# Changing a minibinder against MazF, step by step

The target is the mRNA interferase MazF from Pseudobutyrivibrio.

Target sequence: MKEFYQGDIIKINGFGNVFLIVSKNAFIKERKMFHVSPIVNTDLINPMNIPINGVEGTEGTVICEEIKLIDPVARVCNKVDRINYWSIINISDAIQGMFEYD

Starting binder: DYERVRRELEGIFEENEPFLKEFLSEDELEFVRDALENGEDMDEIFDGNEDLEEAFEAMGESREGKRVLRRMARTHRLLRRALARAAQ

Predicted starting complex, target first:
């Protein structure tokens, strides 16, 4: 299996946009699957739509409220970029905030 | 409101200074604090400084570090929103 890590930006065959891997590395290692959120071109700014810059030059906005579980055995996935650690923390906090309880 | 969020950020640094100093020099601490308080784009800050990113990664290896970094990121987002609203 190709190695995929939290913060990787990937292309998934069949989709026009790229995706950010948002699940933590321990989950990916154990389950051999990962969660993604789409990266799209939008000027909308809100707590759940976060602009990012990939280290290889990818620009876009992560739609944190849209989360898919991907099986990389069932779908062809290829890494094309990654985000830095601060952005990983930032995205993770936004997603966790969506699922907090009162 | 910018002043409330700025004070929360200051509190994060004060409460966690011994932990943060395990990973960051005095100059790095001041630099990061100022960047966050000014609502700077942290992607640009880290893009130019691999040593700083490595320090943050090392911090994030522990549960304590994950908690502190998450609070910093959340507070930074709130502060950036407050600054953007004030500029309208």
């Amino acid at each position: 299996m190709k190695e995929f890590y939290q913060g990787d930006i990937i292309k998934i065959n069949g989709f026009g946009n790229v995706f950010l891997i948002v699940s933590k590395n321990a989950f990916i290692k154990e389950r051999k699957m990962f969660h993604v959120s789409p990266i799209v071109n939008t000027d909308l700014i809100n707590p759940m739509n976060i602009p990012i810059n990939g280290v290889e030059g990818t620009e876009g906005t992560v739609i944190c409220e849209e989360i898919k579980l991907i099986d990389p055995v069932a779908r062809v996935c290829n890494k094309v970029d990654r985000i830095n650690y601060w952005s990983i923390i930032n995205i993770s906090d936004a997603i966790q905030g969506m699922f907090e309880y009162d | 409101d910018y002043e409330r969020v700025r004070r929360e950020l200051e509190g994060i640094f004060e409460e966690n200074e011994p932990f943060l100093k395990e990973f960051l020099s005095e100059d790095e601490l001041e630099f990061v604090r100022d960047a966050l308080e000014n609502g700077e784009d942290m992607d640009e800050i880290f893009d130019g400084n691999e040593d700083l990113e490595e320090a943050f990664e090392a911090m994030g290896e522990s549960r304590e570090g994950k908690r502190v970094l998450r609070r910093m990121a959340r507070t930074h987002r709130l502060l950036r929103r407050a600054l953007a609203r004030a500029a309208q």

Every structure and outcome here is a computed prediction, untested by experiment.

## Step 1: R63K

Problem: The binder's R63, in helix 5, has no lasting contact with the target. How does R63K affect binding?

Solution: Predicted binding is essentially unaltered. Lysine keeps the positive charge and likewise stays clear of the target. The starting design remains the incumbent, the best design so far.

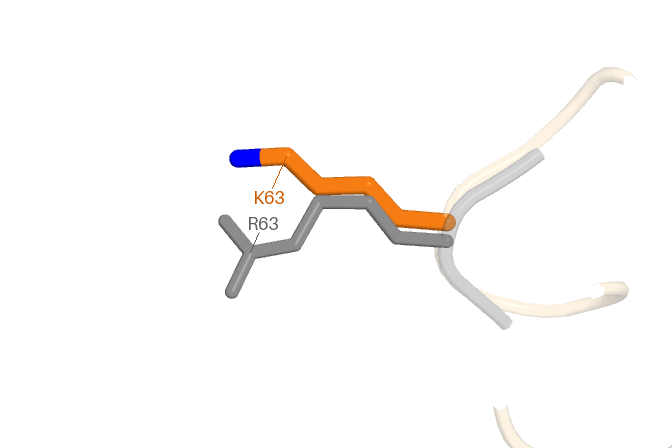
R63K, with the old side chain gray and the new one orange; target residues, blue in these close-ups, are too distant to appear. Only one of the repeated predictions is pictured each time, with dashes for its possible hydrogen bonds; some don't hold up in repeat predictions, and the text doesn't count them.

## Step 2: A84K

Problem: The binder's A84, late in helix 5, also lacks a steady contact. What affinity change is expected for A84K?

Solution: None to speak of. Lysine finds no partner. Elsewhere, binder E53 gains a salt bridge to target R82, while binder R81 leaves target P47. The incumbent stays.

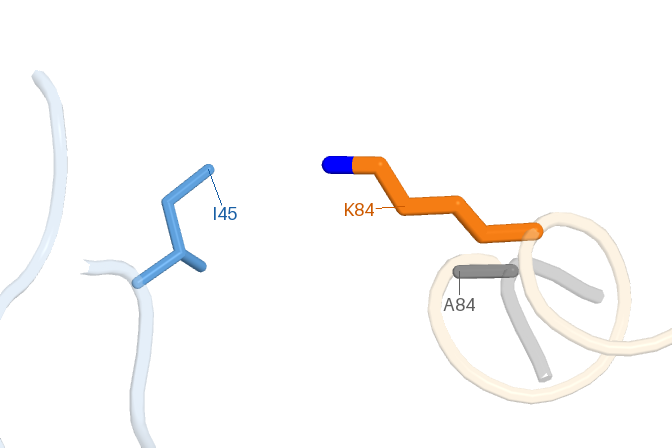
A84K beside target I45.

## Step 3: R74S

Problem: R74, in binder helix 5, lies against target D93 and forms salt bridges with D93 and E100. Would R74S give a better binder?

Solution: No, a worse one is predicted. Serine only grazes D93, probably because it lacks the reach and charge this acidic patch suits. The incumbent keeps R74.

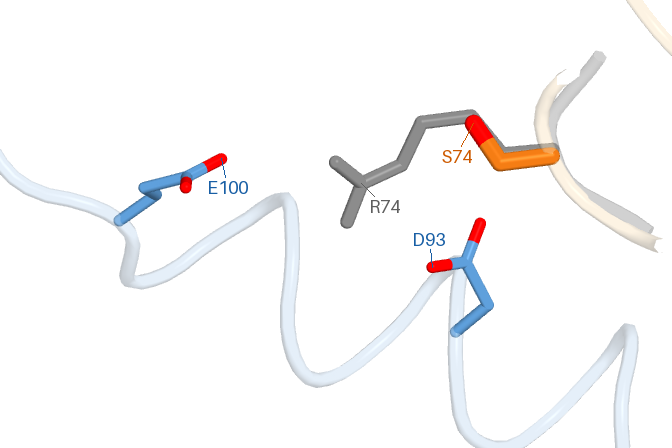
R74S with target D93 and E100.

## Step 4: D41S/E53H

Problem: The binder's loop residue D41 brushes target N53. Its E53, in helix 4, rests against target N84 and Y85 and hydrogen-bonds to the Y85 backbone. Does D41S/E53H gain or lose affinity?

Solution: It loses a great deal of predicted affinity and cannot be placed reliably on the target. Losing glutamate's hydrogen bond may matter, but neither change is tested alone. Both are dropped.

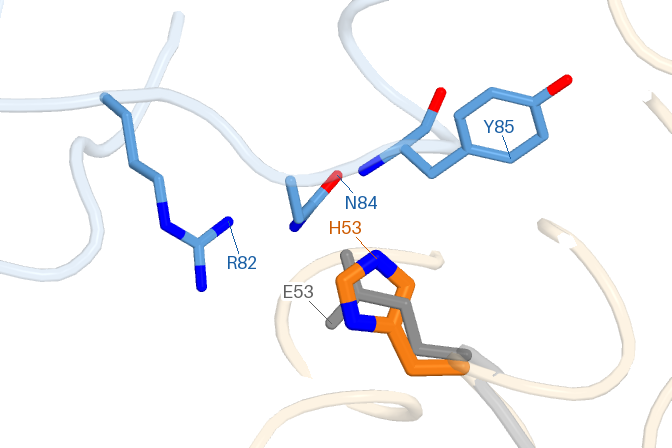
E53H, laid onto the earlier design's pose, with target R82, N84 and Y85.

## Step 5: L69Y

Problem: L69, in binder helix 5, makes a hydrophobic contact with target I89. What does L69Y do to binding?

Solution: Predicted binding suffers severely, and no dependable complex emerges. Tyrosine's rigid ring and polar tip may not fit where leucine does. L69 stays.

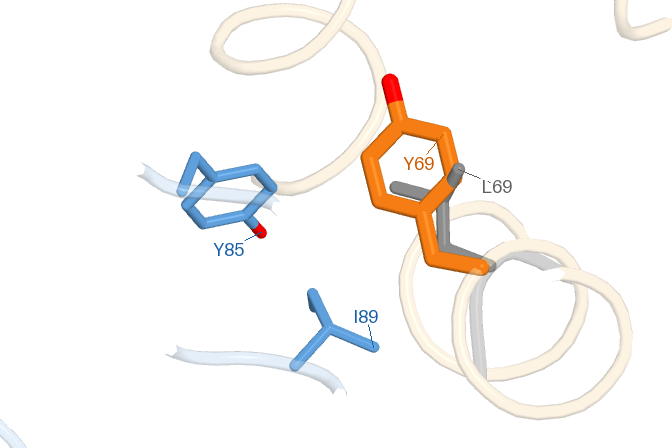
L69Y with target Y85 and I89.

## Step 6: R77V

Problem: R77, in binder helix 5, lies against target I50, N90, D93 and A94. It hydrogen-bonds to the side chain and backbone of N90 and forms a salt bridge with D93. How is affinity expected to change with R77V?

Solution: A large decrease is predicted, with the binder's position left uncertain. Short, nonpolar valine presumably replaces neither arginine's reach nor its polar bonds. The incumbent stands.

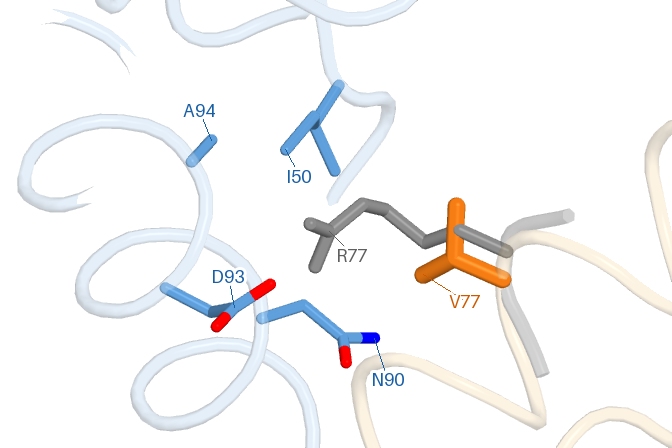
R77V with target I50, N90, D93 and A94.

## Step 7: R77T

Problem: The binder's R77 still links target I50, N90, D93 and A94. Would R77T, which offers a hydroxyl group, improve on the incumbent?

Solution: No, the prediction is a much worse binder, again without a reliable placement. A hydroxyl so near the backbone seems no substitute for a long, charged side chain. R77 stays.

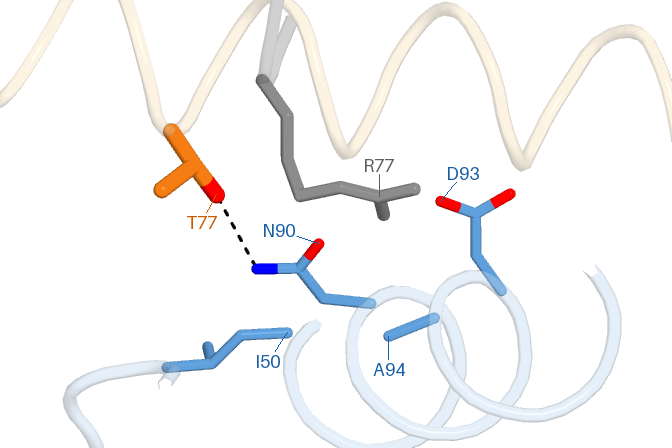
R77T with target I50, N90, D93 and A94.

## Step 8: M42W/R77I

Problem: M42, in binder helix 3, touches target W86, while binder R77 holds its network around target N90 and D93. Does M42W/R77I gain or lose affinity?

Solution: Predicted affinity falls steeply, and the docking is uncertain. Given the other substitutions for R77, isoleucine could account for this, so M42W cannot be judged separately. Neither is kept.

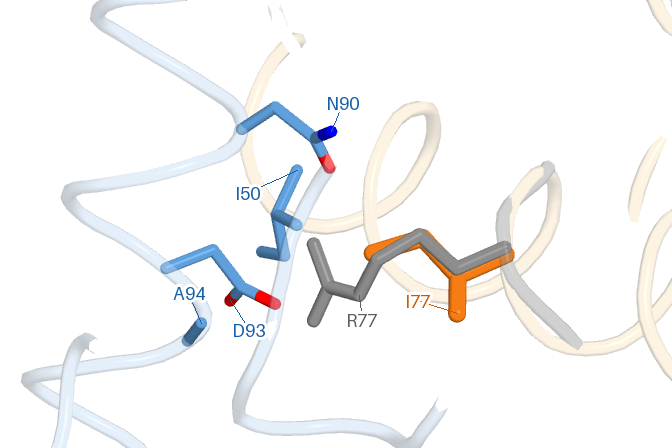
R77I, laid onto the earlier design's pose, with target I50, N90, D93 and A94.

## Step 9: E37L

Problem: E37, in binder helix 2, has no persistent target contact. What effect does E37L have on binding?

Solution: Predicted binding improves, although leucine makes no steady contact either. Binder D43, E53 and A73 gain interactions with target N53, R82 and I89, respectively, while binder R77 loses its bond to the target's N90 backbone. The benefit may be indirect, and the contacts leave its cause open. E37L joins the incumbent.

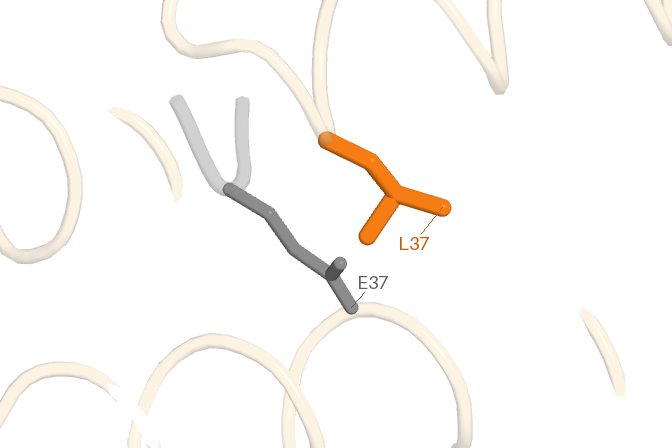
E37L, with no target residue near enough to draw.

## Step 10: D47N

Problem: The binder's D47, in the loop after helix 3, has no settled partner on the target. What affinity change is expected for D47N?

Solution: A large predicted increase. Asparagine hydrogen-bonds to target N84 and the backbone of target N53, and rests against target V55. Its neutral amide can donate hydrogen bonds, which aspartate's carboxylate cannot, a likely advantage here. Binder R77 also regains its bond to the target's N90 backbone, though binder R74 loses its salt bridge to target D93. D47N is carried forward.

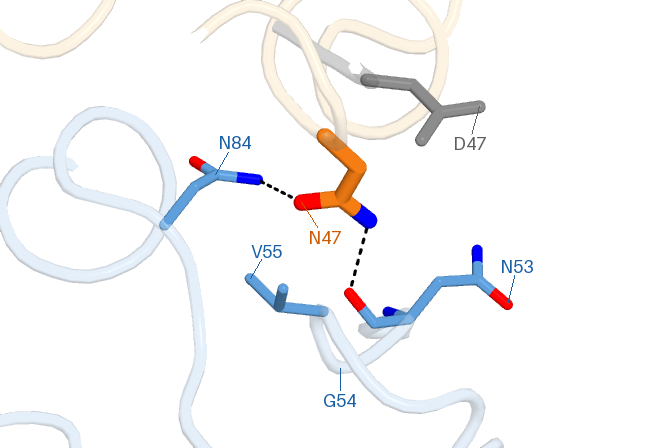
D47N with target N53, G54, V55 and N84.

## Step 11: M72W

Problem: M72, in binder helix 5, sits against target W86. Would M72W make a better binder?

Solution: No, a far worse one is predicted. The new ring still touches W86, so the contacts alone do not explain the drop. Bulky tryptophan may fit less comfortably than flexible methionine. M72 stays.

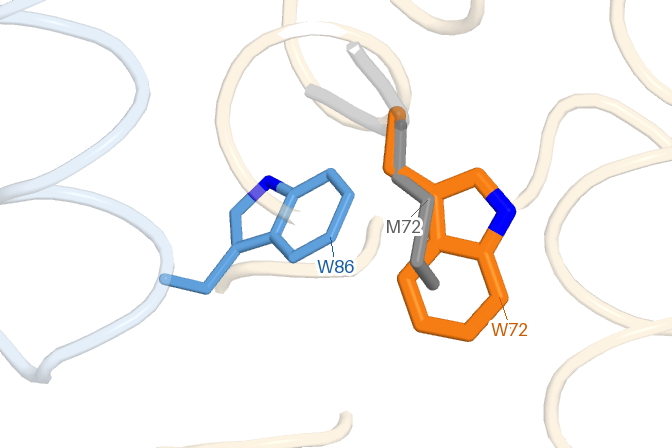
M72W beside target W86.

## Step 12: A73L/R81Q

Problem: In binder helix 5, A73 meets target W86 and N90, and R81 meets target P47. Does A73L/R81Q gain or lose affinity?

Solution: It loses heavily in predicted affinity, with no trustworthy docking. Leucine might crowd the space alanine occupies, but the changes cannot be separated. The incumbent stands.

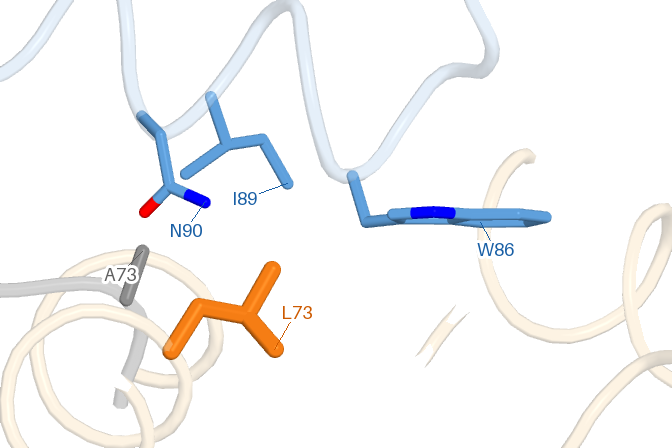
A73L with target W86, I89 and N90.

## Step 13: M42L

Problem: The binder's M42 rests against target W86. How does M42L affect binding?

Solution: Predicted binding suffers. Leucine retains the contact, so the cause is unclear; its branched shape may follow the ring less closely than methionine's flexible chain. M42 stays.

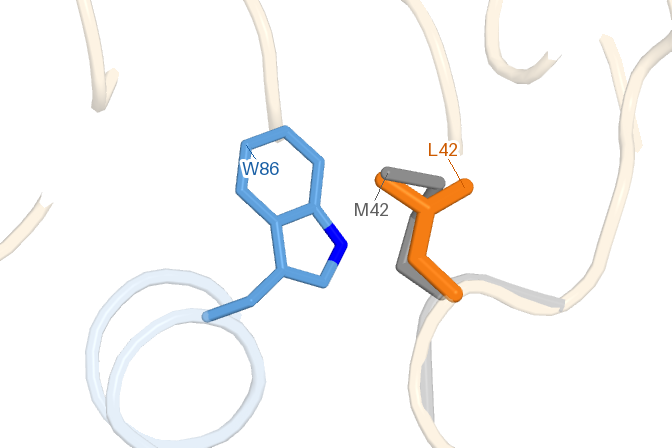
M42L beside target W86.

## Step 14: N47S

Problem: The binder's N47 hydrogen-bonds to target N53 and N84 and touches target V55. What affinity change is expected for N47S?

Solution: A large predicted decrease. Serine only skims N84 and is probably too short to bridge these residues. Binder D43 gains hydrogen bonds to target N53 and N84, apparently without compensating. N47 stays.

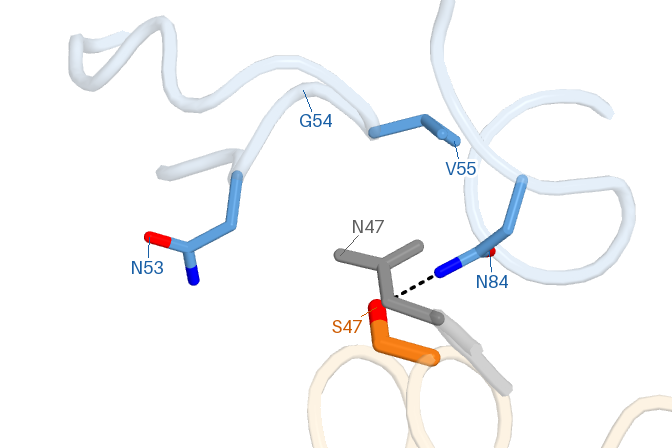
N47S with target N53, G54, V55 and N84.

## Step 15: L36I/A73V

Problem: L36, in binder helix 2, touches target W86, and binder A73 touches target W86 and N90. Would L36I/A73V give a better binder?

Solution: Yes, according to the prediction. Isoleucine keeps the W86 contact, while valine keeps alanine's contacts and adds target I89. A modest enlargement may fill this space well, though neither change can take the credit alone. Both join the incumbent.

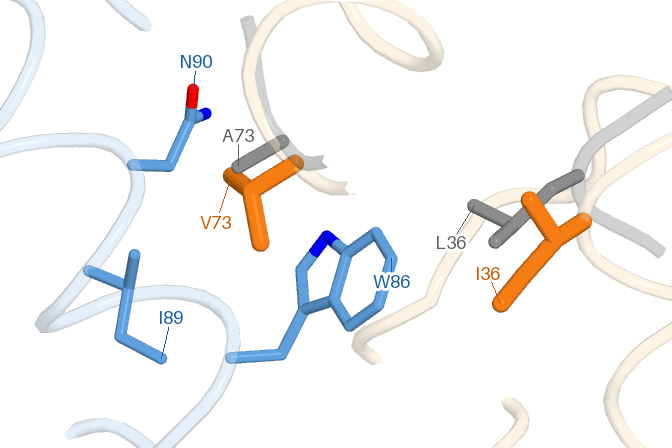
L36I/A73V with target W86, I89 and N90.

## Step 16: N47S/R81Q

Problem: Binder N47 bridges target N53, V55 and N84. Binder R81 lies against target P47 and hydrogen-bonds to its backbone. Does N47S/R81Q gain or lose affinity?

Solution: It loses predicted affinity. Serine holds no steady contact, and glutamine only brushes target N46 and P47. N47S is unfavorable alone and may explain the loss, leaving R81Q's role uncertain. Both are discarded.

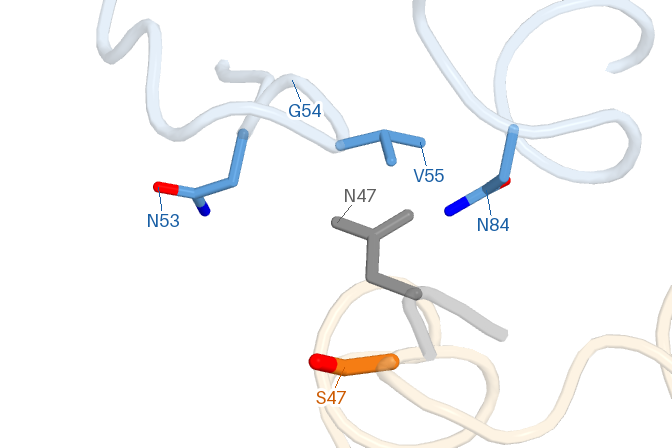
N47S with target N53, G54, V55 and N84.

## Step 17: N47E/E53D

Problem: Binder N47 engages target N53, V55 and N84. Binder E53 forms a salt bridge with target R82, touches target N84 and Y85, and hydrogen-bonds to the Y85 backbone. What does N47E/E53D do to binding?

Solution: Predicted binding suffers. Glutamate at 47 finds no steady partner, echoing the original aspartate. The shorter D53 keeps the polar bonds but no longer rests against Y85. Either change could contribute, and the incumbent stays.

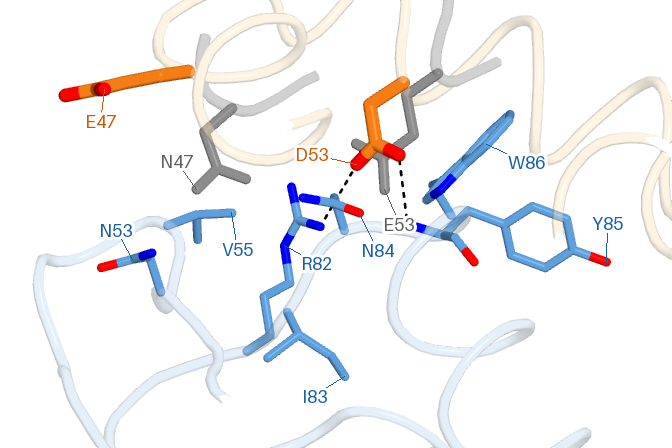
N47E/E53D with target N53, V55, R82, N84 and Y85.

## Step 18: R81V

Problem: The binder's R81 touches target P47 and bonds to its backbone. What affinity change is expected for R81V?

Solution: A predicted increase. Valine nestles against target N46 and P47. Binder R77 now bonds to the P47 backbone and contacts target I50, while binder D41 bonds to target N53. A compact nonpolar side chain may suit the proline and leave room for R77. R81V joins the incumbent.

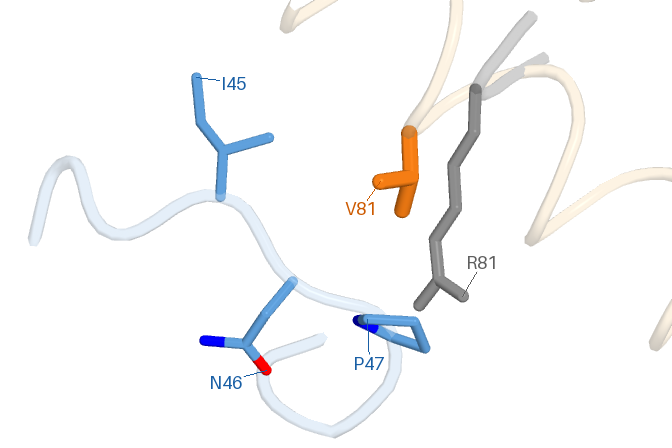
R81V with target I45, N46 and P47.

## Step 19: D43L

Problem: D43, in binder helix 3, touches target N53 and hydrogen-bonds to its backbone and to target N84 and S87. Would D43L give a better binder?

Solution: No, a much worse one is predicted. Leucine touches target I52 and N53, but its side chain cannot hydrogen-bond, a likely handicap in this polar site. Binder D41, F46 and N47 also lose contacts. D43 stays.

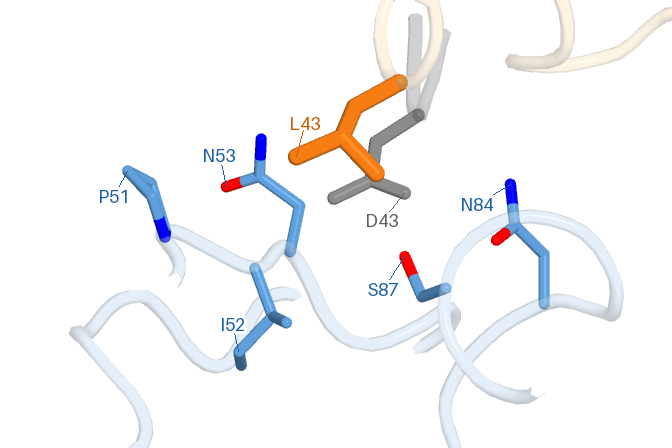
D43L with target I52, N53, N84 and S87.

## What this target wants from a binder

The best design is the incumbent from step 18. It carries L36I/E37L/D47N/A73V/R81V and is predicted to bind far better than the start, with a confidently modelled interface.

Final binder: DYERVRRELEGIFEENEPFLKEFLSEDELEFVRDAILNGEDMDEIFNGNEDLEEAFEAMGESREGKRVLRRMVRTHRLLRVALARAAQ

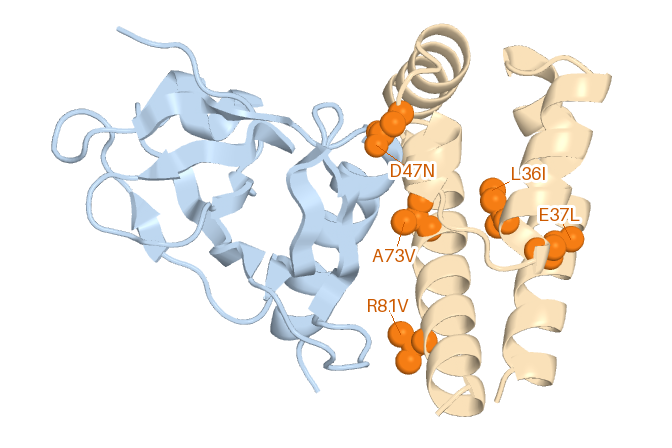
The final complex, with the target pale blue, the binder pale orange and the side chains that differ from the start as orange spheres.

The predictions favor a closely fitted, largely hydrophobic surface around target W86 and I89, supplied by binder I36, M42, F46, F56, L69, M72 and V73. Shape appears to matter: they disfavor leucine at 42 and large aromatics at 69 and 72.

Beside this surface they favor specific polar partners. Binder D43 and N47 satisfy the target's N53, N84 and S87, so a hydrophobic residue at 43, or serine or an acid at 47, is best avoided. Binder E53 pairs with target R82 and Y85, although its replacements are only tested alongside other changes.

Along helix 5, the predictions favor arginines facing the target's N90 and D93. Binder R77 tolerates none of the shorter replacements tried, and R74 fares better than serine, even though its salt bridges are absent from the final model. At binder position 81, compact valine is favored against target N46 and P47.